Designing a minibinder against endonuclease YhcR

The target is the bacterial endonuclease YhcR: MKFYFTRIMLLVASLLLNHTSAADTLQGRVVGVSDGDTVTLLDDSNTQFKIRLMGIDAPEKKQAFGSRSKESLSALVFNKQVIVEYNKKDKYGRTVGKILVDGVDANLEQIKAGLAWHYKKYQKEQSLDDRSIYAQAEEQARAERRGLWLDAEPTPPWDWRKQQKRKD

The starting binder is: PPLPFTDDEFRQLMVRILFGDDDDPDLDEDKLEQDLEDEEAELSEEEKAERARRRAERIARRKARDRLQSQIFQLMMKLWAAYKAAHA

Nothing here is measured in a lab: structures and outcomes alike are computed predictions.

Round one alters the starting binder, our baseline, with L27N, L32Q and E37F. Its predicted grip loosens sharply. On the binder's second helix, Leu27 rests on the target's Thr38 and Leu32 on its Arg161, Lys162 and Lys165, while their polar replacements only graze the surface. Phe37 still touches target Lys91 but loses glutamate's salt bridge to it and hydrogen bonds to target Tyr92 and Tyr122. Any of these losses could contribute.

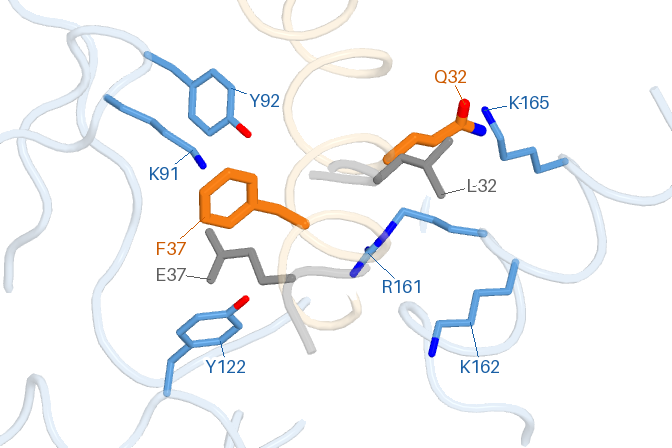
E37F and L32Q near target Lys91, Tyr92, Arg161 and Lys162, with old side chains gray, new ones orange and target residues blue. The close-ups each come from a single predicted structure, whose polar contacts are dashed; the text follows the consensus of the predictions, so the two can differ.

In round two, D23L, E33K and Q34L render the binder far weaker in prediction. Beforehand, the binder's Asp23 pairs with target Lys61, its Glu33 leans on target Tyr92, and its Gln34 hydrogen bonds to target Tyr92, Arg94 and Tyr122. Leucine side chains cannot make such polar links, but the new complex is too uncertain to show what replaces them.

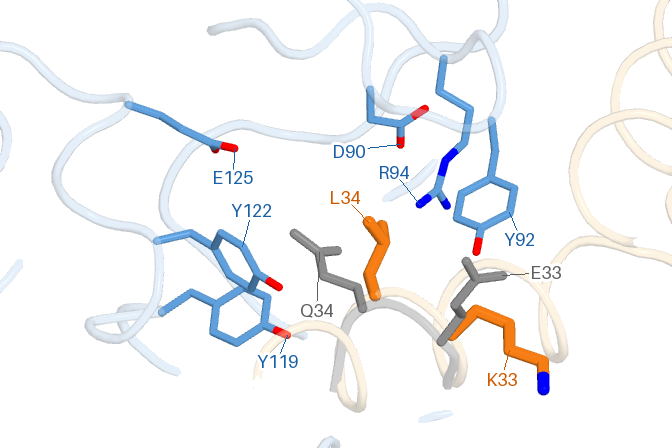
Q34L and E33K beside target Tyr92, Arg94 and Tyr122.

Were the binder to take on D22G and I59V, predicted binding would hardly change. In the loop after the first helix, Gly22 trades a salt bridge with target Lys70 for a backbone hydrogen bond to target Ser34. On the third helix, the shorter Val59 keeps target Tyr92 but no longer reaches Gly93. The baseline stays.

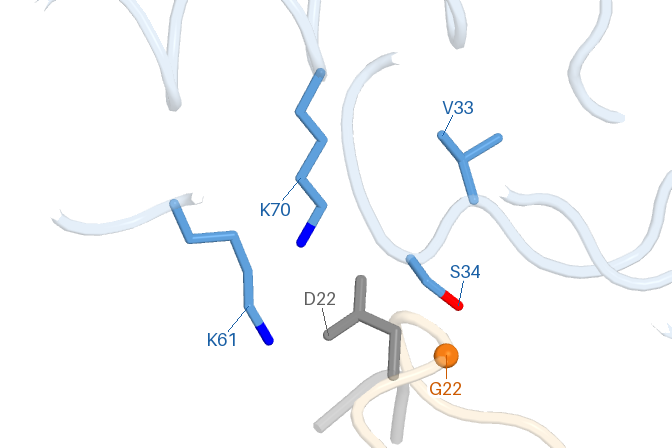
D22G near target Ser34 and Lys70.

Applied together in round four, D22G and D28E are predicted to benefit binding, and this becomes the baseline. Gly22 again bonds to target Ser34. The binder's Glu28, one carbon longer than aspartate, now packs against target Glu60 and Arg161, despite sharing Glu60's charge. Elsewhere, binder Asp66 gains a salt bridge to target Lys50. The extra reach at 28 may help, though neither swap is tested alone.

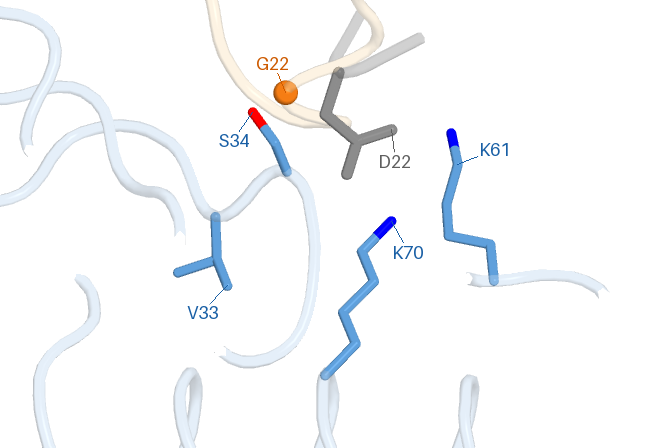
D22G with target Val33, Ser34, Lys61 and Lys70.

Round five brings I59V and L75A, and the modelled grip stays about as it was. Valine covers target Tyr92 much as isoleucine does, and binder position 75, also on the third helix, has no lasting contact with the target either way. Neither swap is kept.

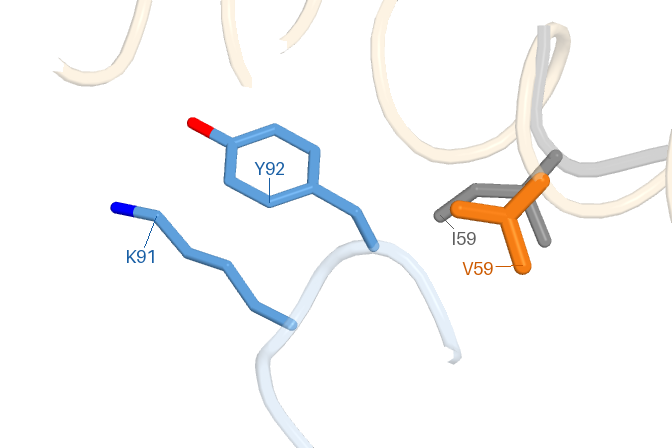
I59V beside target Lys91 and Tyr92.

E28Y and S70V leave the binder neither more nor less potent in prediction. The binder's Tyr28 lies against target Glu60, Trp160 and Arg161, hydrogen bonding to the last one's backbone. Val70, on the third helix, exchanges a hydrogen bond to target Gln48 for packing there and on Asn46. A broader footprint brings no clear gain, and the baseline holds.

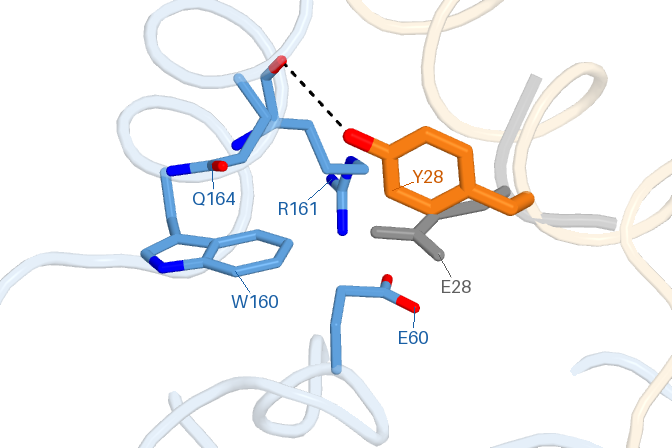
E28Y near target Glu60, Trp160 and Arg161.

With L27F and S70E, the expected result would be little change in binding. The binder's Phe27 keeps target Thr38 and extends to Lys50, Arg52 and Arg94, while its Glu70 touches target Thr47 and bonds to the backbone of Gln48. Binder Phe19 meanwhile slips off target Val31, so gains and losses may cancel. Both swaps are dropped.

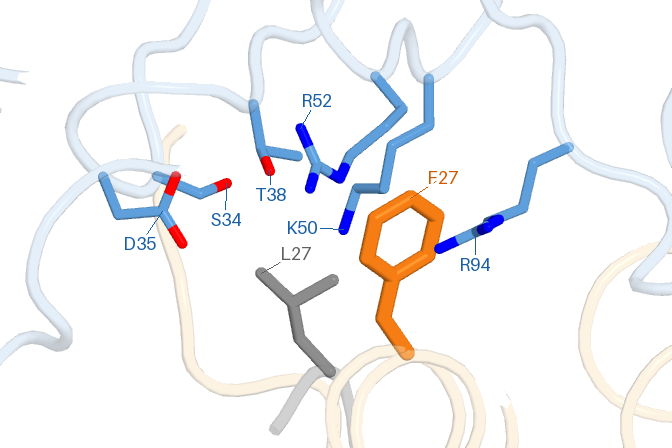
L27F among target Thr38, Lys50, Arg52 and Arg94.

In round eight, Q12L, V15I and D66M are predicted to improve binding, and all three join the baseline. On the first helix, Leu12 and Ile15 both reach target Phe78 while keeping their respective contacts with Asn79 and Val31. On the third, Met66 gives up the salt bridge to target Lys50, stays on Gln48 and adds Phe49. Covering these aromatic residues with greasy side chains plausibly explains the gain, though no single swap can claim it.

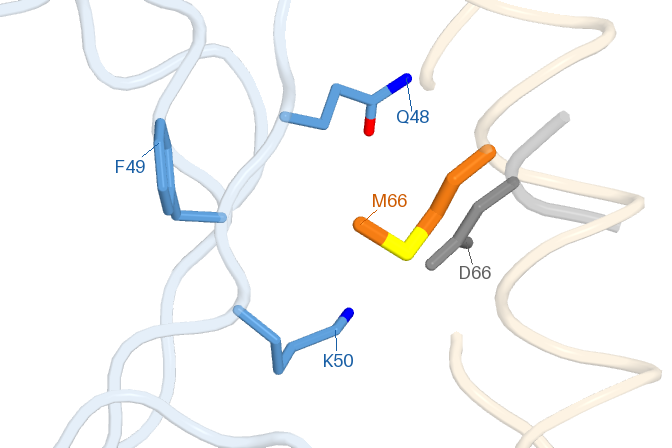
D66M beside target Gln48, Phe49 and Lys50.

Round nine changes the binder by L32M and I59V, leaving its predicted hold about the same. Met32 still lies along target Arg161 and Lys165, whose long stems offer nonpolar surface, but loses Lys162. Val59 again stays on target Tyr92. These conservative swaps seem tolerated, but are not carried forward.

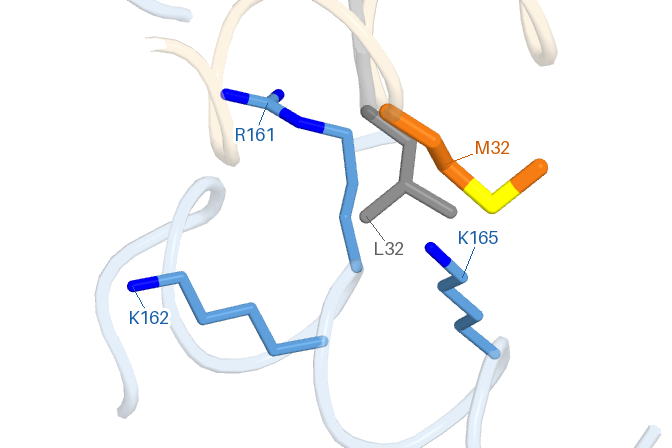
L32M against target Arg161, Lys162 and Lys165.

G22I, M66T and A81E make the binder less potent in the model, and are discarded. Ile22 loses glycine's backbone bond to target Ser34, perhaps because a branched residue restricts the loop, and binder Asp24 parts from target Lys50. The short Thr66 keeps target Gln48 but misses Phe49. Binder position 81 makes no stable contact before or after.

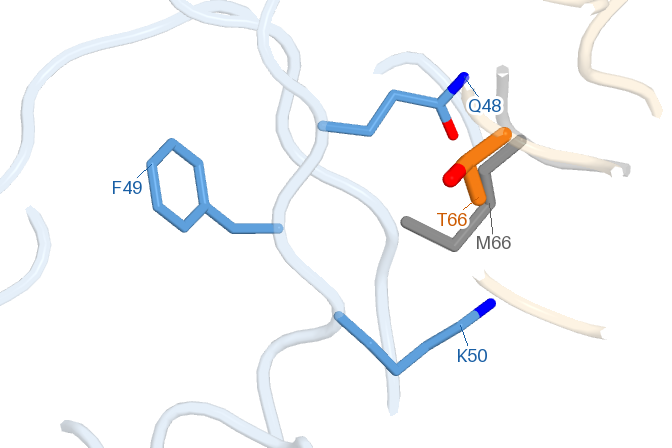
M66T near target Gln48, Phe49 and Lys50.

Were the binder to adopt F19L, D35K and E37M, the result would be a large predicted loss. Its Asp35 salt bridges to target Arg161 and hydrogen bonds to Tyr119 and Lys121. Lysine forfeits these links, pairing with target Asp57 but bringing positive charge against Arg161. Met37 loses the salt bridge to target Lys91, and Leu19 keeps target Val31 but not Gln48. The baseline stands.

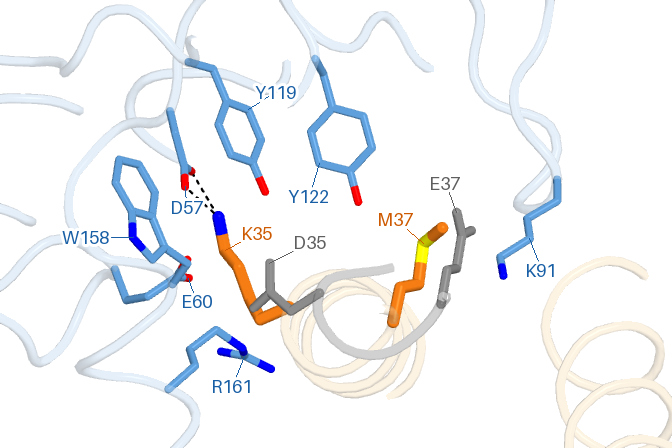
D35K and E37M among target Asp57, Lys91, Tyr119, Trp158 and Arg161.

Applied in round twelve, I15L and E28Q are predicted to be detrimental, and neither is kept. The binder's Leu15 retains target Val31 and Phe78 and adds Asn79. Its Gln28 removes a like charge near target Glu60, though it only brushes that residue and Trp160. Both changes look harmless, so the contacts do not explain the decline.

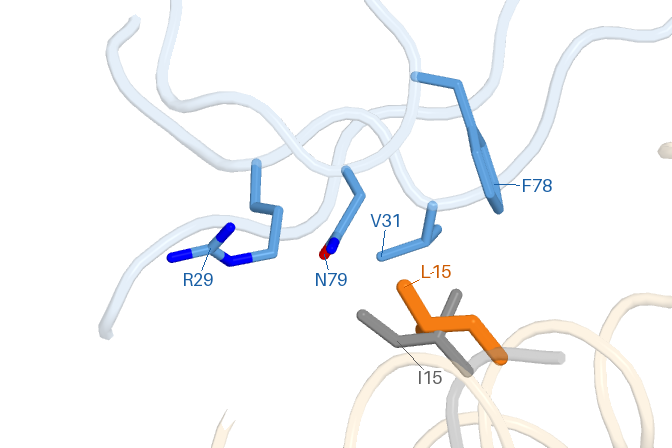
I15L near target Val31, Phe78 and Asn79.

Round thirteen tries L12Q, I15L and D21N, and the modelled grip slackens greatly. The binder's Gln12 loses target Phe78, while Leu15 sits as in the previous round. In the loop, neutral Asn21 keeps a backbone hydrogen bond with target Lys70 but cannot keep the salt bridge. Losing both nonpolar cover and a charge pair may account for the drop. The baseline remains.

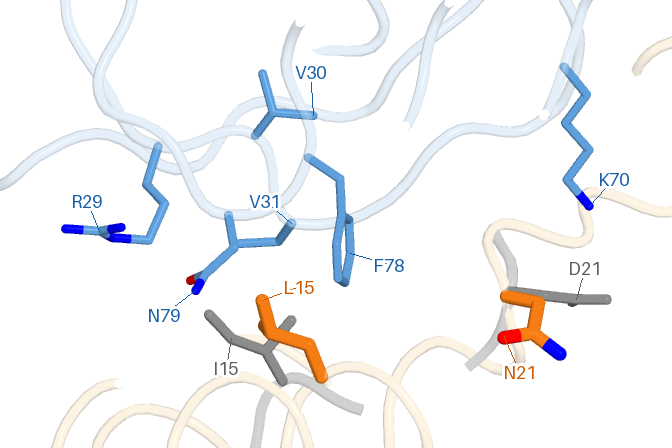
I15L and D21N with target Val31, Lys70, Phe78 and Asn79.

L27E, L36I and S70N lower the binder's predicted potency and are set aside. The binder's Glu27 gains hydrogen bonds to target Ser34 and Thr38 and a salt bridge to Lys50, but sits near the target's negative Asp35. Ile36, on the second helix, largely leaves target Lys162, and Asn70 loses the bond to target Gln48. The new polar links apparently fail to cover these costs.

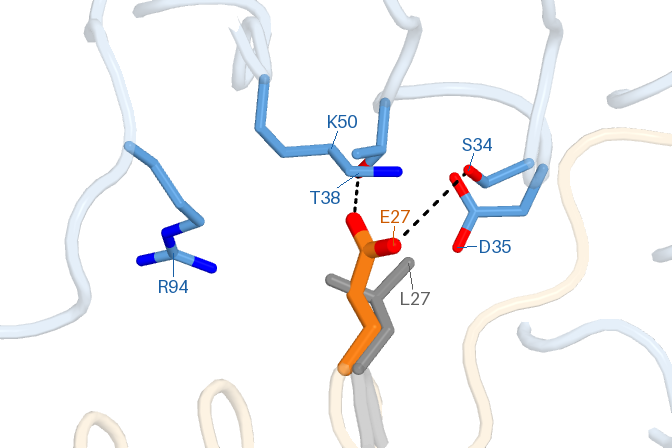
L27E among target Ser34, Asp35, Thr38 and Lys50.

Given F19R and E33A, the binder would be expected to bind far more weakly, so the baseline holds. Its Arg19 still touches target Val31 and now hydrogen bonds to Gln48, while its Ala33 stays on target Tyr92 and adds a backbone bond. The contacts show little harm, though putting a charge in place of an aromatic ring against valine may be costly.

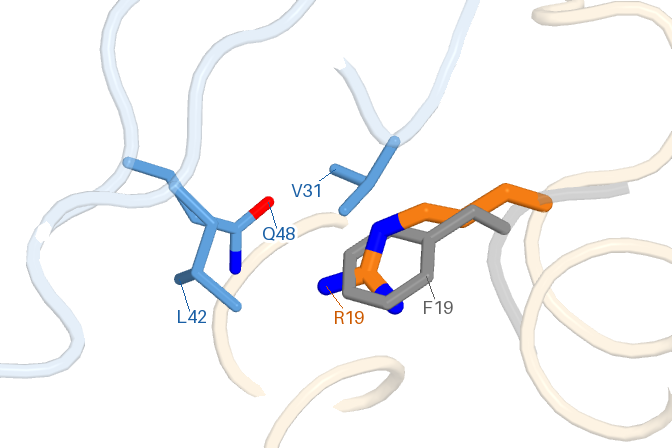
F19R near target Val31, Leu42 and Gln48.

In round sixteen, D23R, L27Y and E40S are predicted to harm binding severely, and are dropped. The binder's Arg23 replaces a salt bridge to target Lys61 with a like charge near Lys62, and Ser40, on the second helix, abandons the bridge to target Lys91. Tyr27 stays on target Thr38, adding a hydrogen bond and contact with Arg94, so the lost acids are the likelier cause.

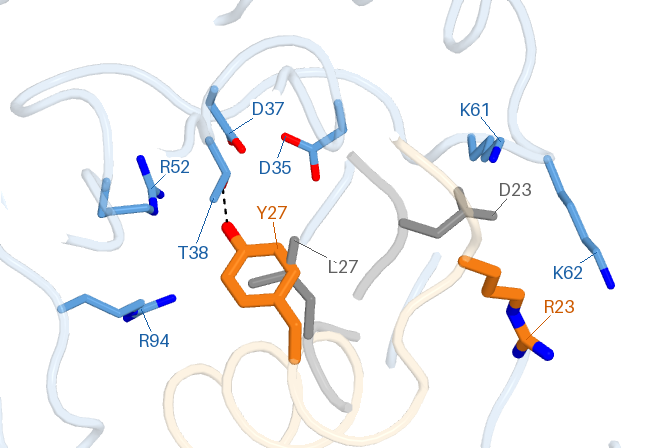
L27Y and D23R with target Thr38, Lys61, Lys62 and Arg94.

Round seventeen introduces D38P, I59V and Q74A, and the predicted grip is essentially unchanged. The binder's Pro38 packs on target Lys121 in place of a salt bridge, Val59 remains on target Tyr92, and Ala74 mostly withdraws from target Asn46. Not every salt bridge appears essential. None of the swaps is kept.

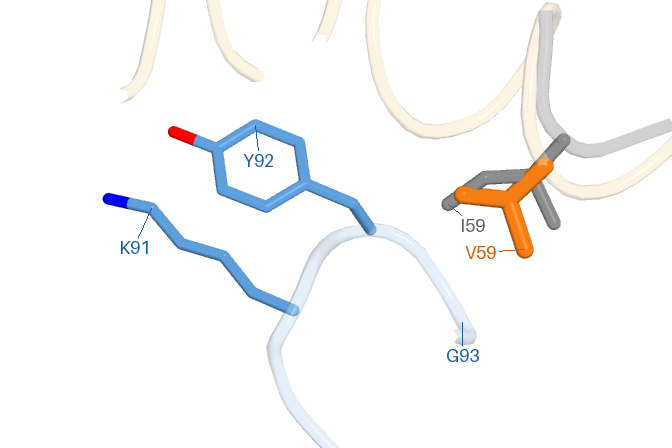
I59V beside target Lys91, Tyr92 and Gly93.

The best design is the baseline from round eight, carrying Q12L, V15I, D22G, D28E and D66M. It is predicted to bind far better than the start, with a confidently modelled interface.

Its sequence is: PPLPFTDDEFRLLMIRILFGDGDDPDLEEDKLEQDLEDEEAELSEEEKAERARRRAERIARRKARMRLQSQIFQLMMKLWAAYKAAHA

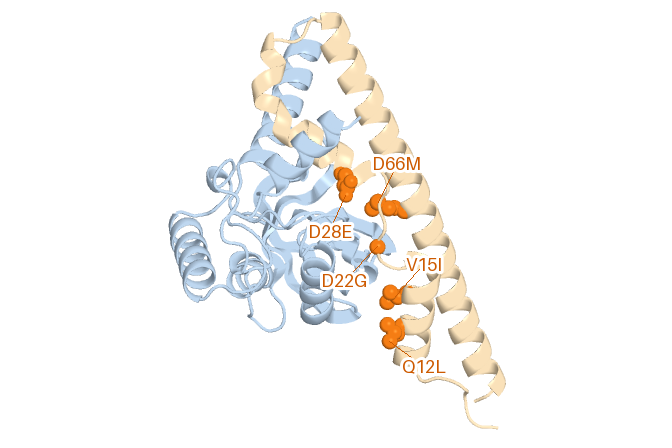
The whole final complex, target pale blue and binder pale orange, with side chains that differ from the start as orange spheres.

The predictions favor nonpolar cover for the target's Val31, Phe78 and Phe49, supplied by the binder's Leu12, Ile15, Phe19 and Met66. They favor a flexible Gly22 with Glu28, leucine or phenylalanine at binder position 27 against target Thr38, and leucine or methionine at 32 along target Arg161.

They also favor keeping acids opposite the target's basic residues: the binder's Asp21 at Lys70, Asp23 at Lys61, Asp35 at Arg161, and Glu37 and Glu40 at Lys91. The binder's Gln34 supplies hydrogen bonds around target Tyr92, while binder positions 38, 59, 74 and 75 look forgiving. Since the swaps come in groups, each preference is an inference, but the predictions argue against neutralizing or reversing those acids, putting polar residues on the nonpolar contacts, or adding bulk merely to touch more of the target.